# Tuning a minibinder against bacteriohemerythrin

The starting design is an 88-residue helical minibinder that lays its first and fourth helices against a helical face of bacteriohemerythrin from Dechloromonas. All structures and binding effects here are computed, not measured.

Target sequence: MQIVWNSSMETGVRTIDRQHEELIGMINDLAAILETHPDQATLEDILRRLKAYVIFHFSTEESLLANLPDQQEHALAHLAMHREFAGQLAAQGETLRADDAAALQGLLDYLQGWLLNHILKTDRQLGQLLNRQAVESAGIERVVSR

Starting binder: SEEDEEEIKQVKIRVQAFLKFLKQMGIDPKAVAKFGKELKKKIKKLVKEGKSVDEIIDVVIEDFEAFLDKKGKPFLKKFLKMLKRQLR

Predicted structure:
Amino acid sequence: MQIVWNSSMETGVRTIDRQHEELIGMINDLAAILETHPDQATLEDILRRLKAYVIFHFSTEESLLANLPDQQEHALAHLAMHREFAGQLAAQGETLRADDAAALQGLLDYLQGWLLNHILKTDRQLGQLLNRQAVESAGIERVVSR
Amino acid sequence: SEEDEEEIKQVKIRVQAFLKFLKQMGIDPKAVAKFGKELKKKIKKLVKEGKSVDEIIDVVIEDFEAFLDKKGKPFLKKFLKMLKRQLR
Repeated sequence: MQIVWNSSMETGVRTIDRQHEELIGMINDLAAILETHPDQATLEDILRRLKAYVIFHFSTEESLLANLPDQQEHALAHLAMHREFAGQLAAQGETLRADDAAALQGLLDYLQGWLLNHILKTDRQLGQLLNRQAVESAGIERVVSR
Repeated sequence: SEEDEEEIKQVKIRVQAFLKFLKQMGIDPKAVAKFGKELKKKIKKLVKEGKSVDEIIDVVIEDFEAFLDKKGKPFLKKFLKMLKRQLR
């Protein structure tokens, strides 16, 4: 199944939304490549690039969380979700074989389900918290919308 | 101006995010921390000299590029290009 990016997925934080669109594109590319029965080297390359982008994206969100000091409960839960997902992706990617179709499909299903839930719930809440802080601190429009 | 001050704040946030990314990608945390301190000081100096936000971004990207070359991590430069685009 392919995820179609659309405006209903927007968090309202431009940098996050751009990165979400890119990450969805990478997962869709993985889904398409798996249908071609890639060799092990091709699989490992796309997984390595996906892992690096996930870390890049999470680092962006985590730096934004550091600027919300009154949101410790959200920040702790958000960080824990990031660590668990990154750990799962790393662990499964290290042992995944290109000829193990069931394991490949399982990883793809996990990536798609996790990412959609994270975007629509946790990152949307992050966007709301960042927007509220920008309004309260200076009476200006959204600080992170650049 | 207030708009320039806010843009510099956003640059600093994104710089911190990229420094965290580099540590998680396996670059020595002490080297990243030292580089980060030097870069923050340089940003402060450029702001005092009246440099534009675009000039500051260019310097930040150049310094990150040199750091990545020094650490032998050229594959990470594509993420640096993404950072530069996102700062605009």

The binder's Phe18, Phe21, Met25, Phe79 and Met82 cover a patch formed by target Ala52, Tyr53, Ile55 and Phe56. Around it, binder Lys20 pairs with target Glu62, while binder Gln24 and Gln86 hydrogen-bond to target Ser59 and Gln19, respectively. Every substitution below is in the binder, and each mutant is compared with its parent, the best design so far.

1. What does L87Y do in helix 4? It is predicted to impair binding. Leu87 has no steady contact with the target, and with tyrosine there the binder cannot be placed reliably. No lost side-chain contact explains this, and the starting design remains the parent.

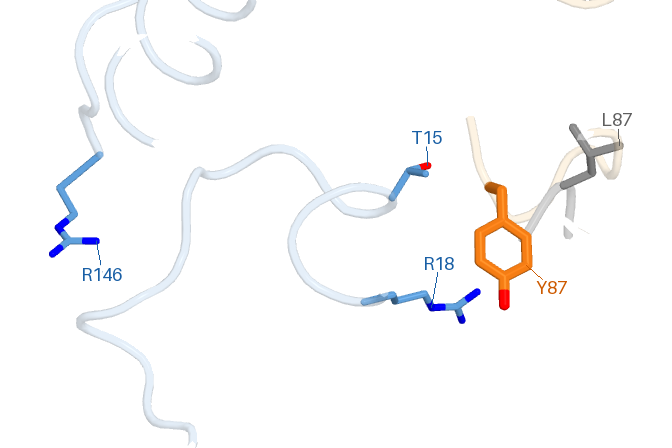
L87Y near target Thr15, Arg18 and Arg146, with the old side chain gray, the new one orange and target residues blue. Here and below, any dashes link polar atoms that lie close in one sampled model; some don't hold up in repeat predictions, and the text doesn't count them.

2. How do F21Y and I57Y fare together? They are predicted to destabilize the complex. Tyr21 still rests on target Ile55 and Phe56, and position 57 in helix 3 stays off the interface. But the binder shifts, and its Phe79 leaves target Phe56. The added hydroxyl at 21 may suit this nonpolar patch poorly, though either substitution could be responsible.

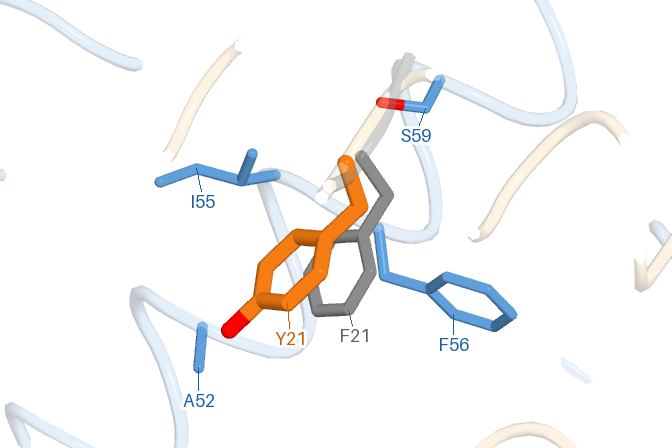
F21Y with target Ala52, Ile55, Phe56 and Ser59.

3. What about Q24F in helix 1? The mutant is predicted to impair binding and is set aside. Phenylalanine keeps glutamine's contact with target Ile55 but cannot hydrogen-bond to Ser59, and binder Gln86 also loses target Gln19. This edge of the patch seems to suit a polar group better.

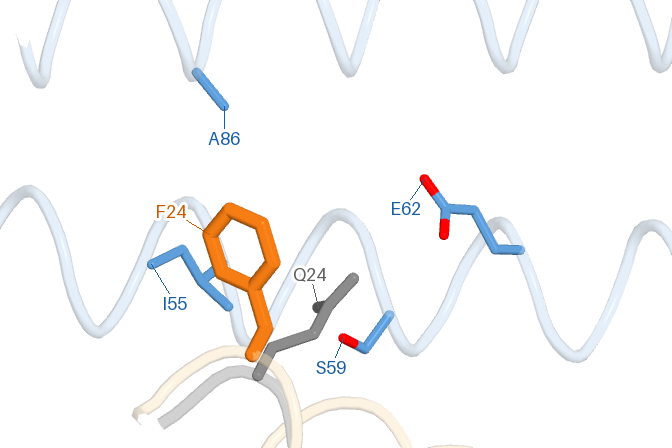
Q24F with target Ile55, Ser59 and Glu62.

4. And A17G with Q24S, both in helix 1? This pair is predicted to stabilize the complex greatly and becomes the parent. Ala17's backbone bond to target Ser63 gives way to a light touch from glycine, and Ser24 only grazes target Ile55 and Ser59. Thinner contacts do not explain a gain. Perhaps the helix settles more comfortably, but neither substitution can take sole credit.

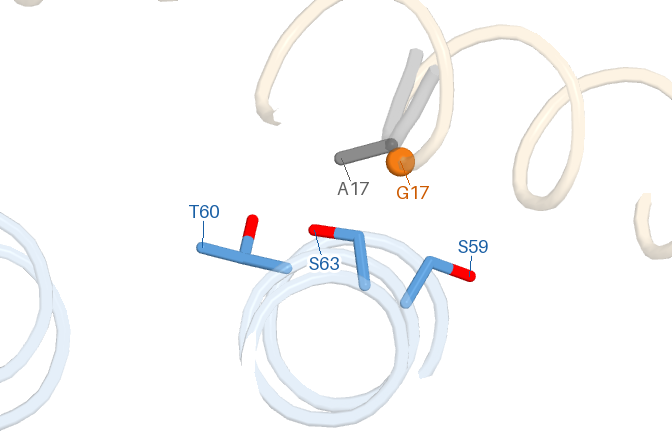
A17G with target Ser59, Thr60 and Ser63.

5. What follows from I13T and F21M? A large predicted loss of binding, with no dependable placement of the binder. In the parent, Ile13 lies against target Ser63, Leu64 and Asn67, and Phe21 against Ile55 and Phe56. Shrinking one and replacing the other's flat ring with a flexible chain probably costs too much packing.

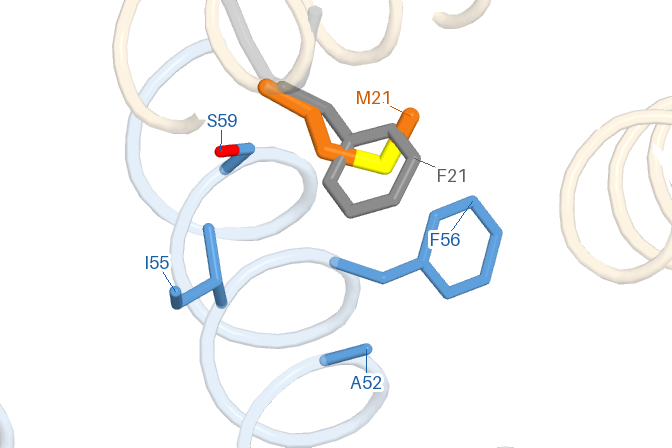
F21M, overlaid on the parent's pose, with target Ala52, Ile55, Phe56 and Ser59.

6. How does G17T combine with Q86D? The pair is predicted to destabilize the complex severely, so the parent stays. Both residues nevertheless gain contacts: Thr17 presses on target Ser59 and Thr60 and hydrogen-bonds to Ser63, while Asp86 forms a salt bridge with target Arg18. More contacts need not mean a better fit.

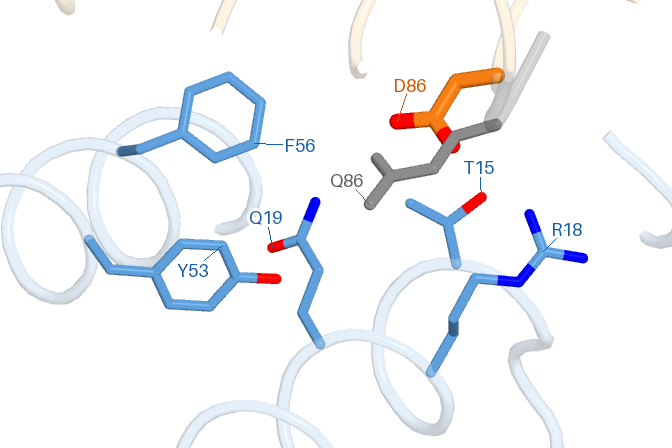
Q86D with target Thr15, Arg18, Gln19, Tyr53 and Phe56.

7. What does Q86D do alone? It is predicted to improve binding and is carried forward. Where glutamine only brushed the target, aspartate sits against Thr15 and hydrogen-bonds to Gln19, with the positive Arg18 nearby. This points to Thr17 as the previous mutant's problem, plausibly because its branched side chain crowds a close approach between helices.

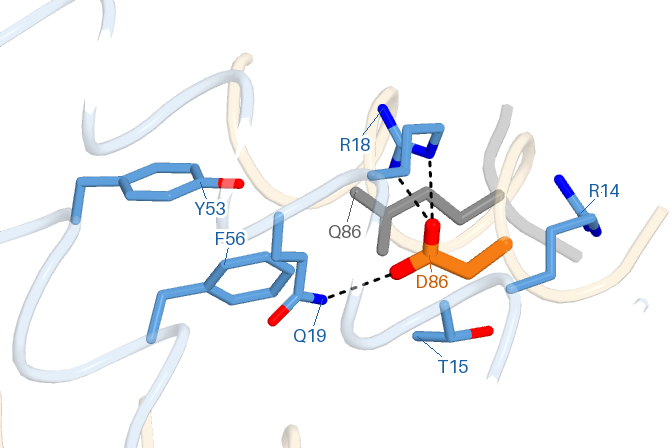
Q86D with target Arg14, Thr15, Arg18 and Gln19.

8. What happens with F79H and R88A? Binding is predicted to be impaired. His79 keeps phenylalanine's contacts with target Tyr53 and Phe56 but loses Ala52. At the binder's tail, Ala88 gains a backbone bond to target Arg14, which Arg88 only skimmed. The smaller, more polar ring at 79 is a likely culprit, though it is not tested alone.

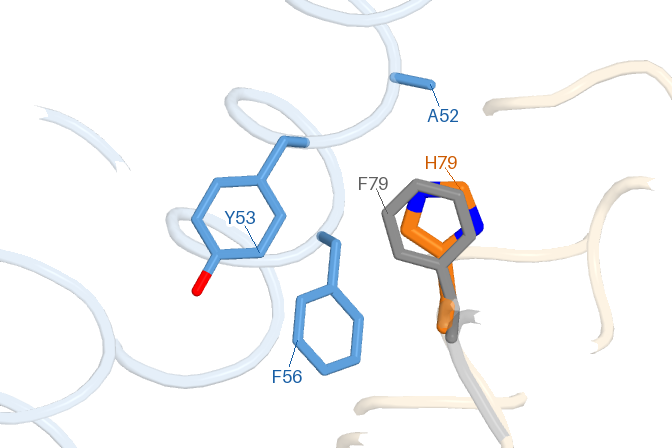
F79H with target Ala52, Tyr53 and Phe56.

9. And F79E with D86N? These are predicted to destabilize the complex sharply, leaving the binding mode uncertain. Glutamate puts a charge where Phe79 covered target Ala52, Tyr53 and Phe56, and asparagine removes the charge beside target Thr15 and Gln19. Either could hurt.

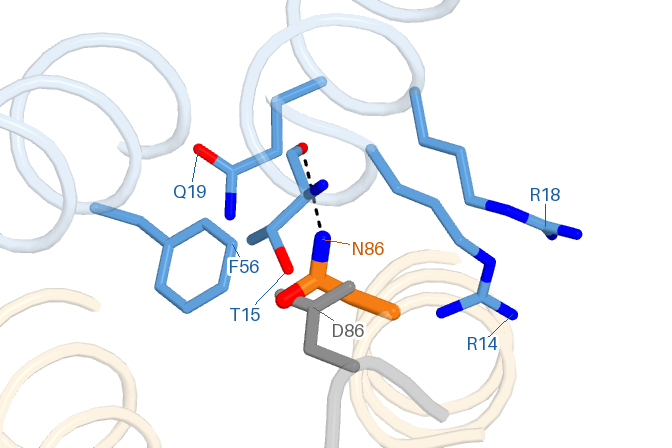
D86N with target Arg14, Thr15, Arg18 and Gln19.

10. Does R85Q in helix 4 matter? Predicted binding is essentially unchanged, and the parent is kept. Arg85 sits near the like-charged target Arg18, whereas Gln85 makes a backbone hydrogen bond to it. Any repulsion was apparently mild.

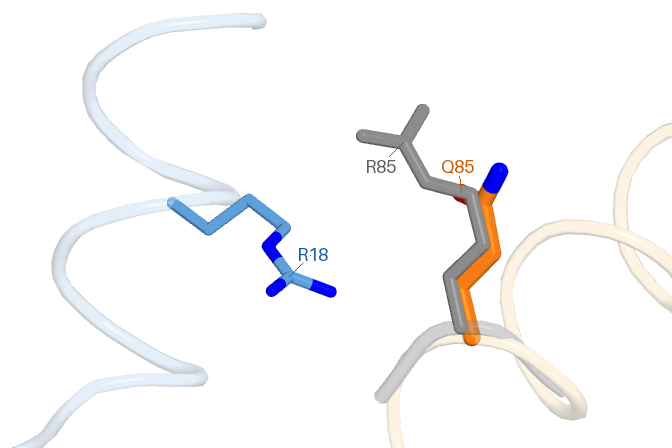
R85Q with target Arg18.

11. What about E3D and K9A, early in helix 1? They leave the predicted stability about the same and are not adopted. Neither acid at position 3 holds a steady contact, and Ala9 gives up only lysine's glancing touch on target Asn67.

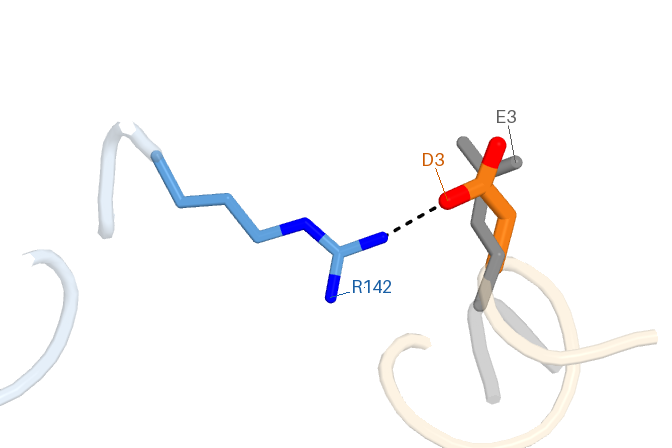
E3D with target Arg142.

12. How do I13K and S24A fare? They are predicted to impair binding. Lys13 reaches target Ala66 and hydrogen-bonds to Asn67, but abandons isoleucine's hold on Ser63 and Leu64. Ala24, like serine, only brushes target Ile55, and binder Lys20 loses its salt bridge to target Glu62. Lost nonpolar packing at 13 may contribute.

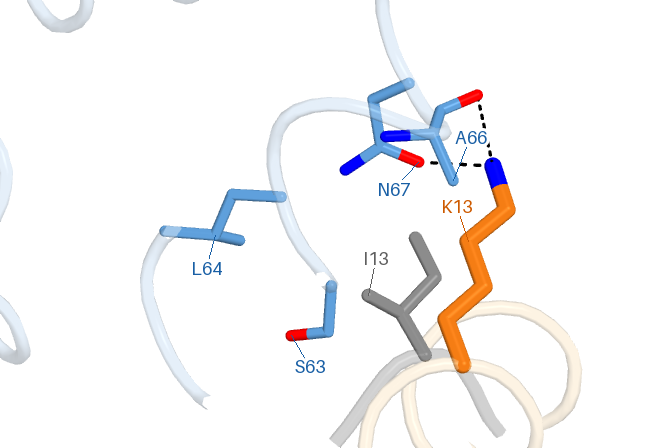
I13K with target Ser63, Leu64, Ala66 and Asn67.

13. What do F75Y and L83Y do in helix 4? Together they are predicted to destabilize the complex. Phe75 lies against target Arg48, Arg49 and Ala52, but Tyr75 makes no lasting contact. Tyr83 meets target Phe56 more fully than leucine did, which apparently does not compensate.

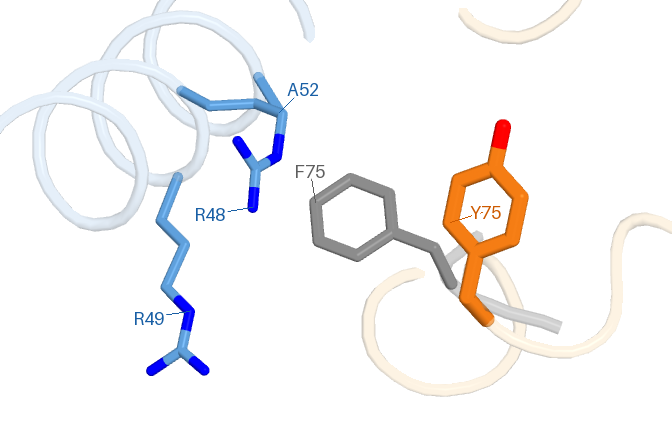
F75Y with target Arg48, Arg49 and Ala52.

14. What if F21Y is paired with S24E? Predicted binding is heavily impaired, and no clear pose emerges. Phe21's contact with target Ile55 and Phe56 again has to accommodate a hydroxyl, while glutamate replaces a serine that scarcely met Ile55. Repulsion from nearby target Glu62 is plausible, but the two effects cannot be separated.

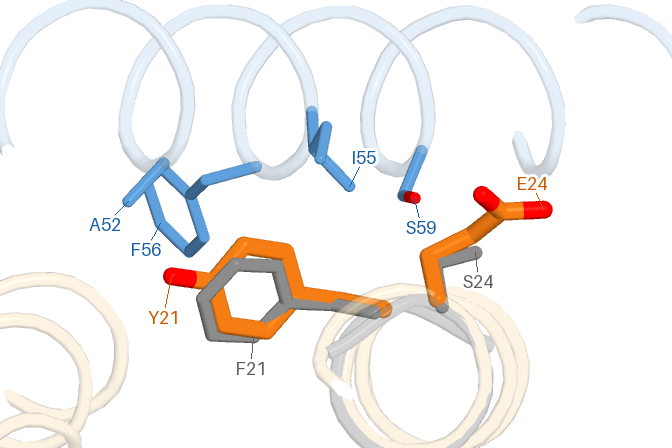
F21Y and S24E, overlaid on the parent's pose, with target Ala52, Ile55, Phe56 and Ser59.

15. And R14H with S24R? The mutant is predicted to stabilize the complex and becomes the parent. His14 hydrogen-bonds to target Thr15, where arginine bonded to Thr60. Arg24 goes well beyond serine's light touch: it lies along target Ile55, hydrogen-bonds to Ser59 and takes over the Glu62 salt bridge from binder Lys20. A long chain with a positive tip seems well matched here, although His14 may share the credit.

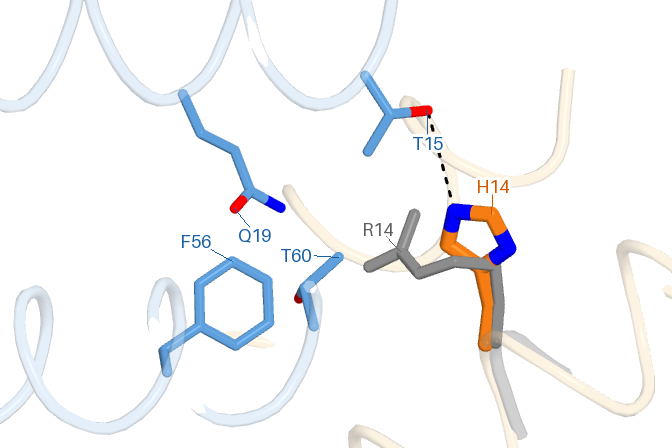
R14H with target Thr15, Gln19, Phe56 and Thr60.

16. What comes of F21D and L83V? They are predicted to destabilize the complex drastically, and the binder has no well-defined position. Leu83 made only slight contact with target Phe56, so the likelier cause is swapping Phe21's ring for a short acid against target Ile55 and Phe56.

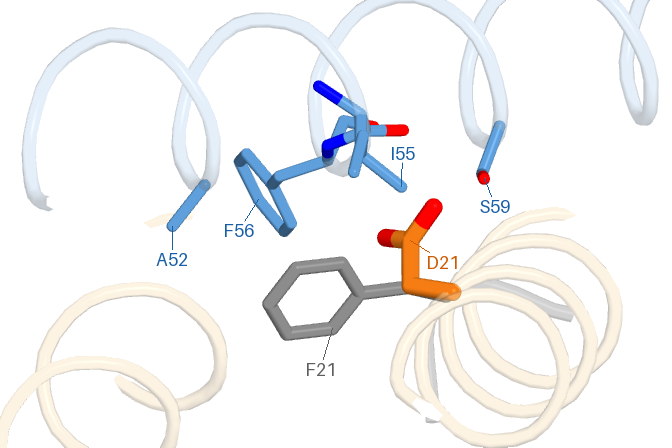
F21D, overlaid on the parent's pose, with target Ala52, Ile55, Phe56 and Ser59.

17. How about A33K and M82D? Predicted binding hardly moves, so the parent stands. Position 33 in helix 2 stays clear of the target. Asp82 loses methionine's contact with target Tyr53 but keeps Phe56, suggesting that this position is forgiving.

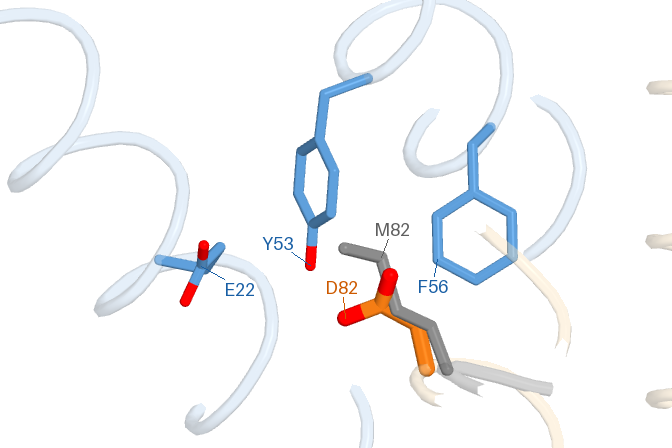
M82D with target Glu22, Tyr53 and Phe56.

The best design overall is mutant 15, which differs from the start by R14H, A17G, Q24R and Q86D. It is predicted to bind far better, with a confidently modelled interface.

Final binder: SEEDEEEIKQVKIHVQGFLKFLKRMGIDPKAVAKFGKELKKKIKKLVKEGKSVDEIIDVVIEDFEAFLDKKGKPFLKKFLKMLKRDLR

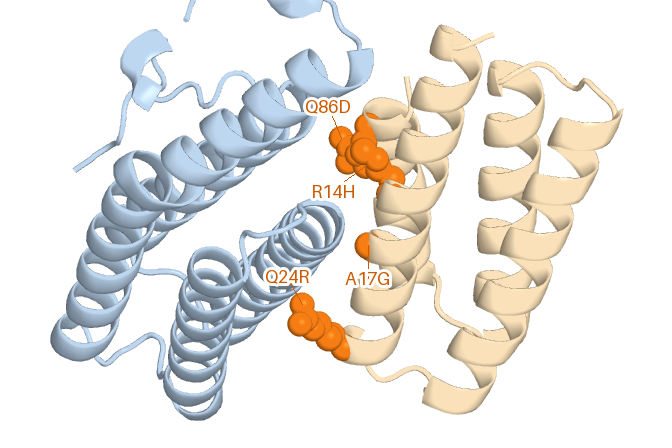
The final complex, with the target pale blue, the binder pale orange and the changed side chains as orange spheres.

For this target, the predictions favor nonpolar cover over Ala52, Tyr53, Ile55 and Phe56, supplied by binder Phe18, Phe21, Met25 and Phe79. Binder Phe75 extends it toward target Arg48 and Arg49, and Ile13 toward Leu64. Every mutant that alters binder position 13, 21, 75 or 79 fares worse, though each also carries a second substitution.

Around that patch, they favor glycine at binder position 17, facing target Ser59 and Ser63, and matched polar groups: Arg24 for target Ser59 and Glu62, His14 for Thr15, and Asp86 for Gln19 and Arg18, with which it forms a salt bridge in the final model. Binder positions 3, 9, 33, 82 and 85 tolerate the changes tried. The predictions argue against polar or acidic residues at 21 and 79, threonine at 17, phenylalanine or probably an acid at 24, and tyrosine at 87.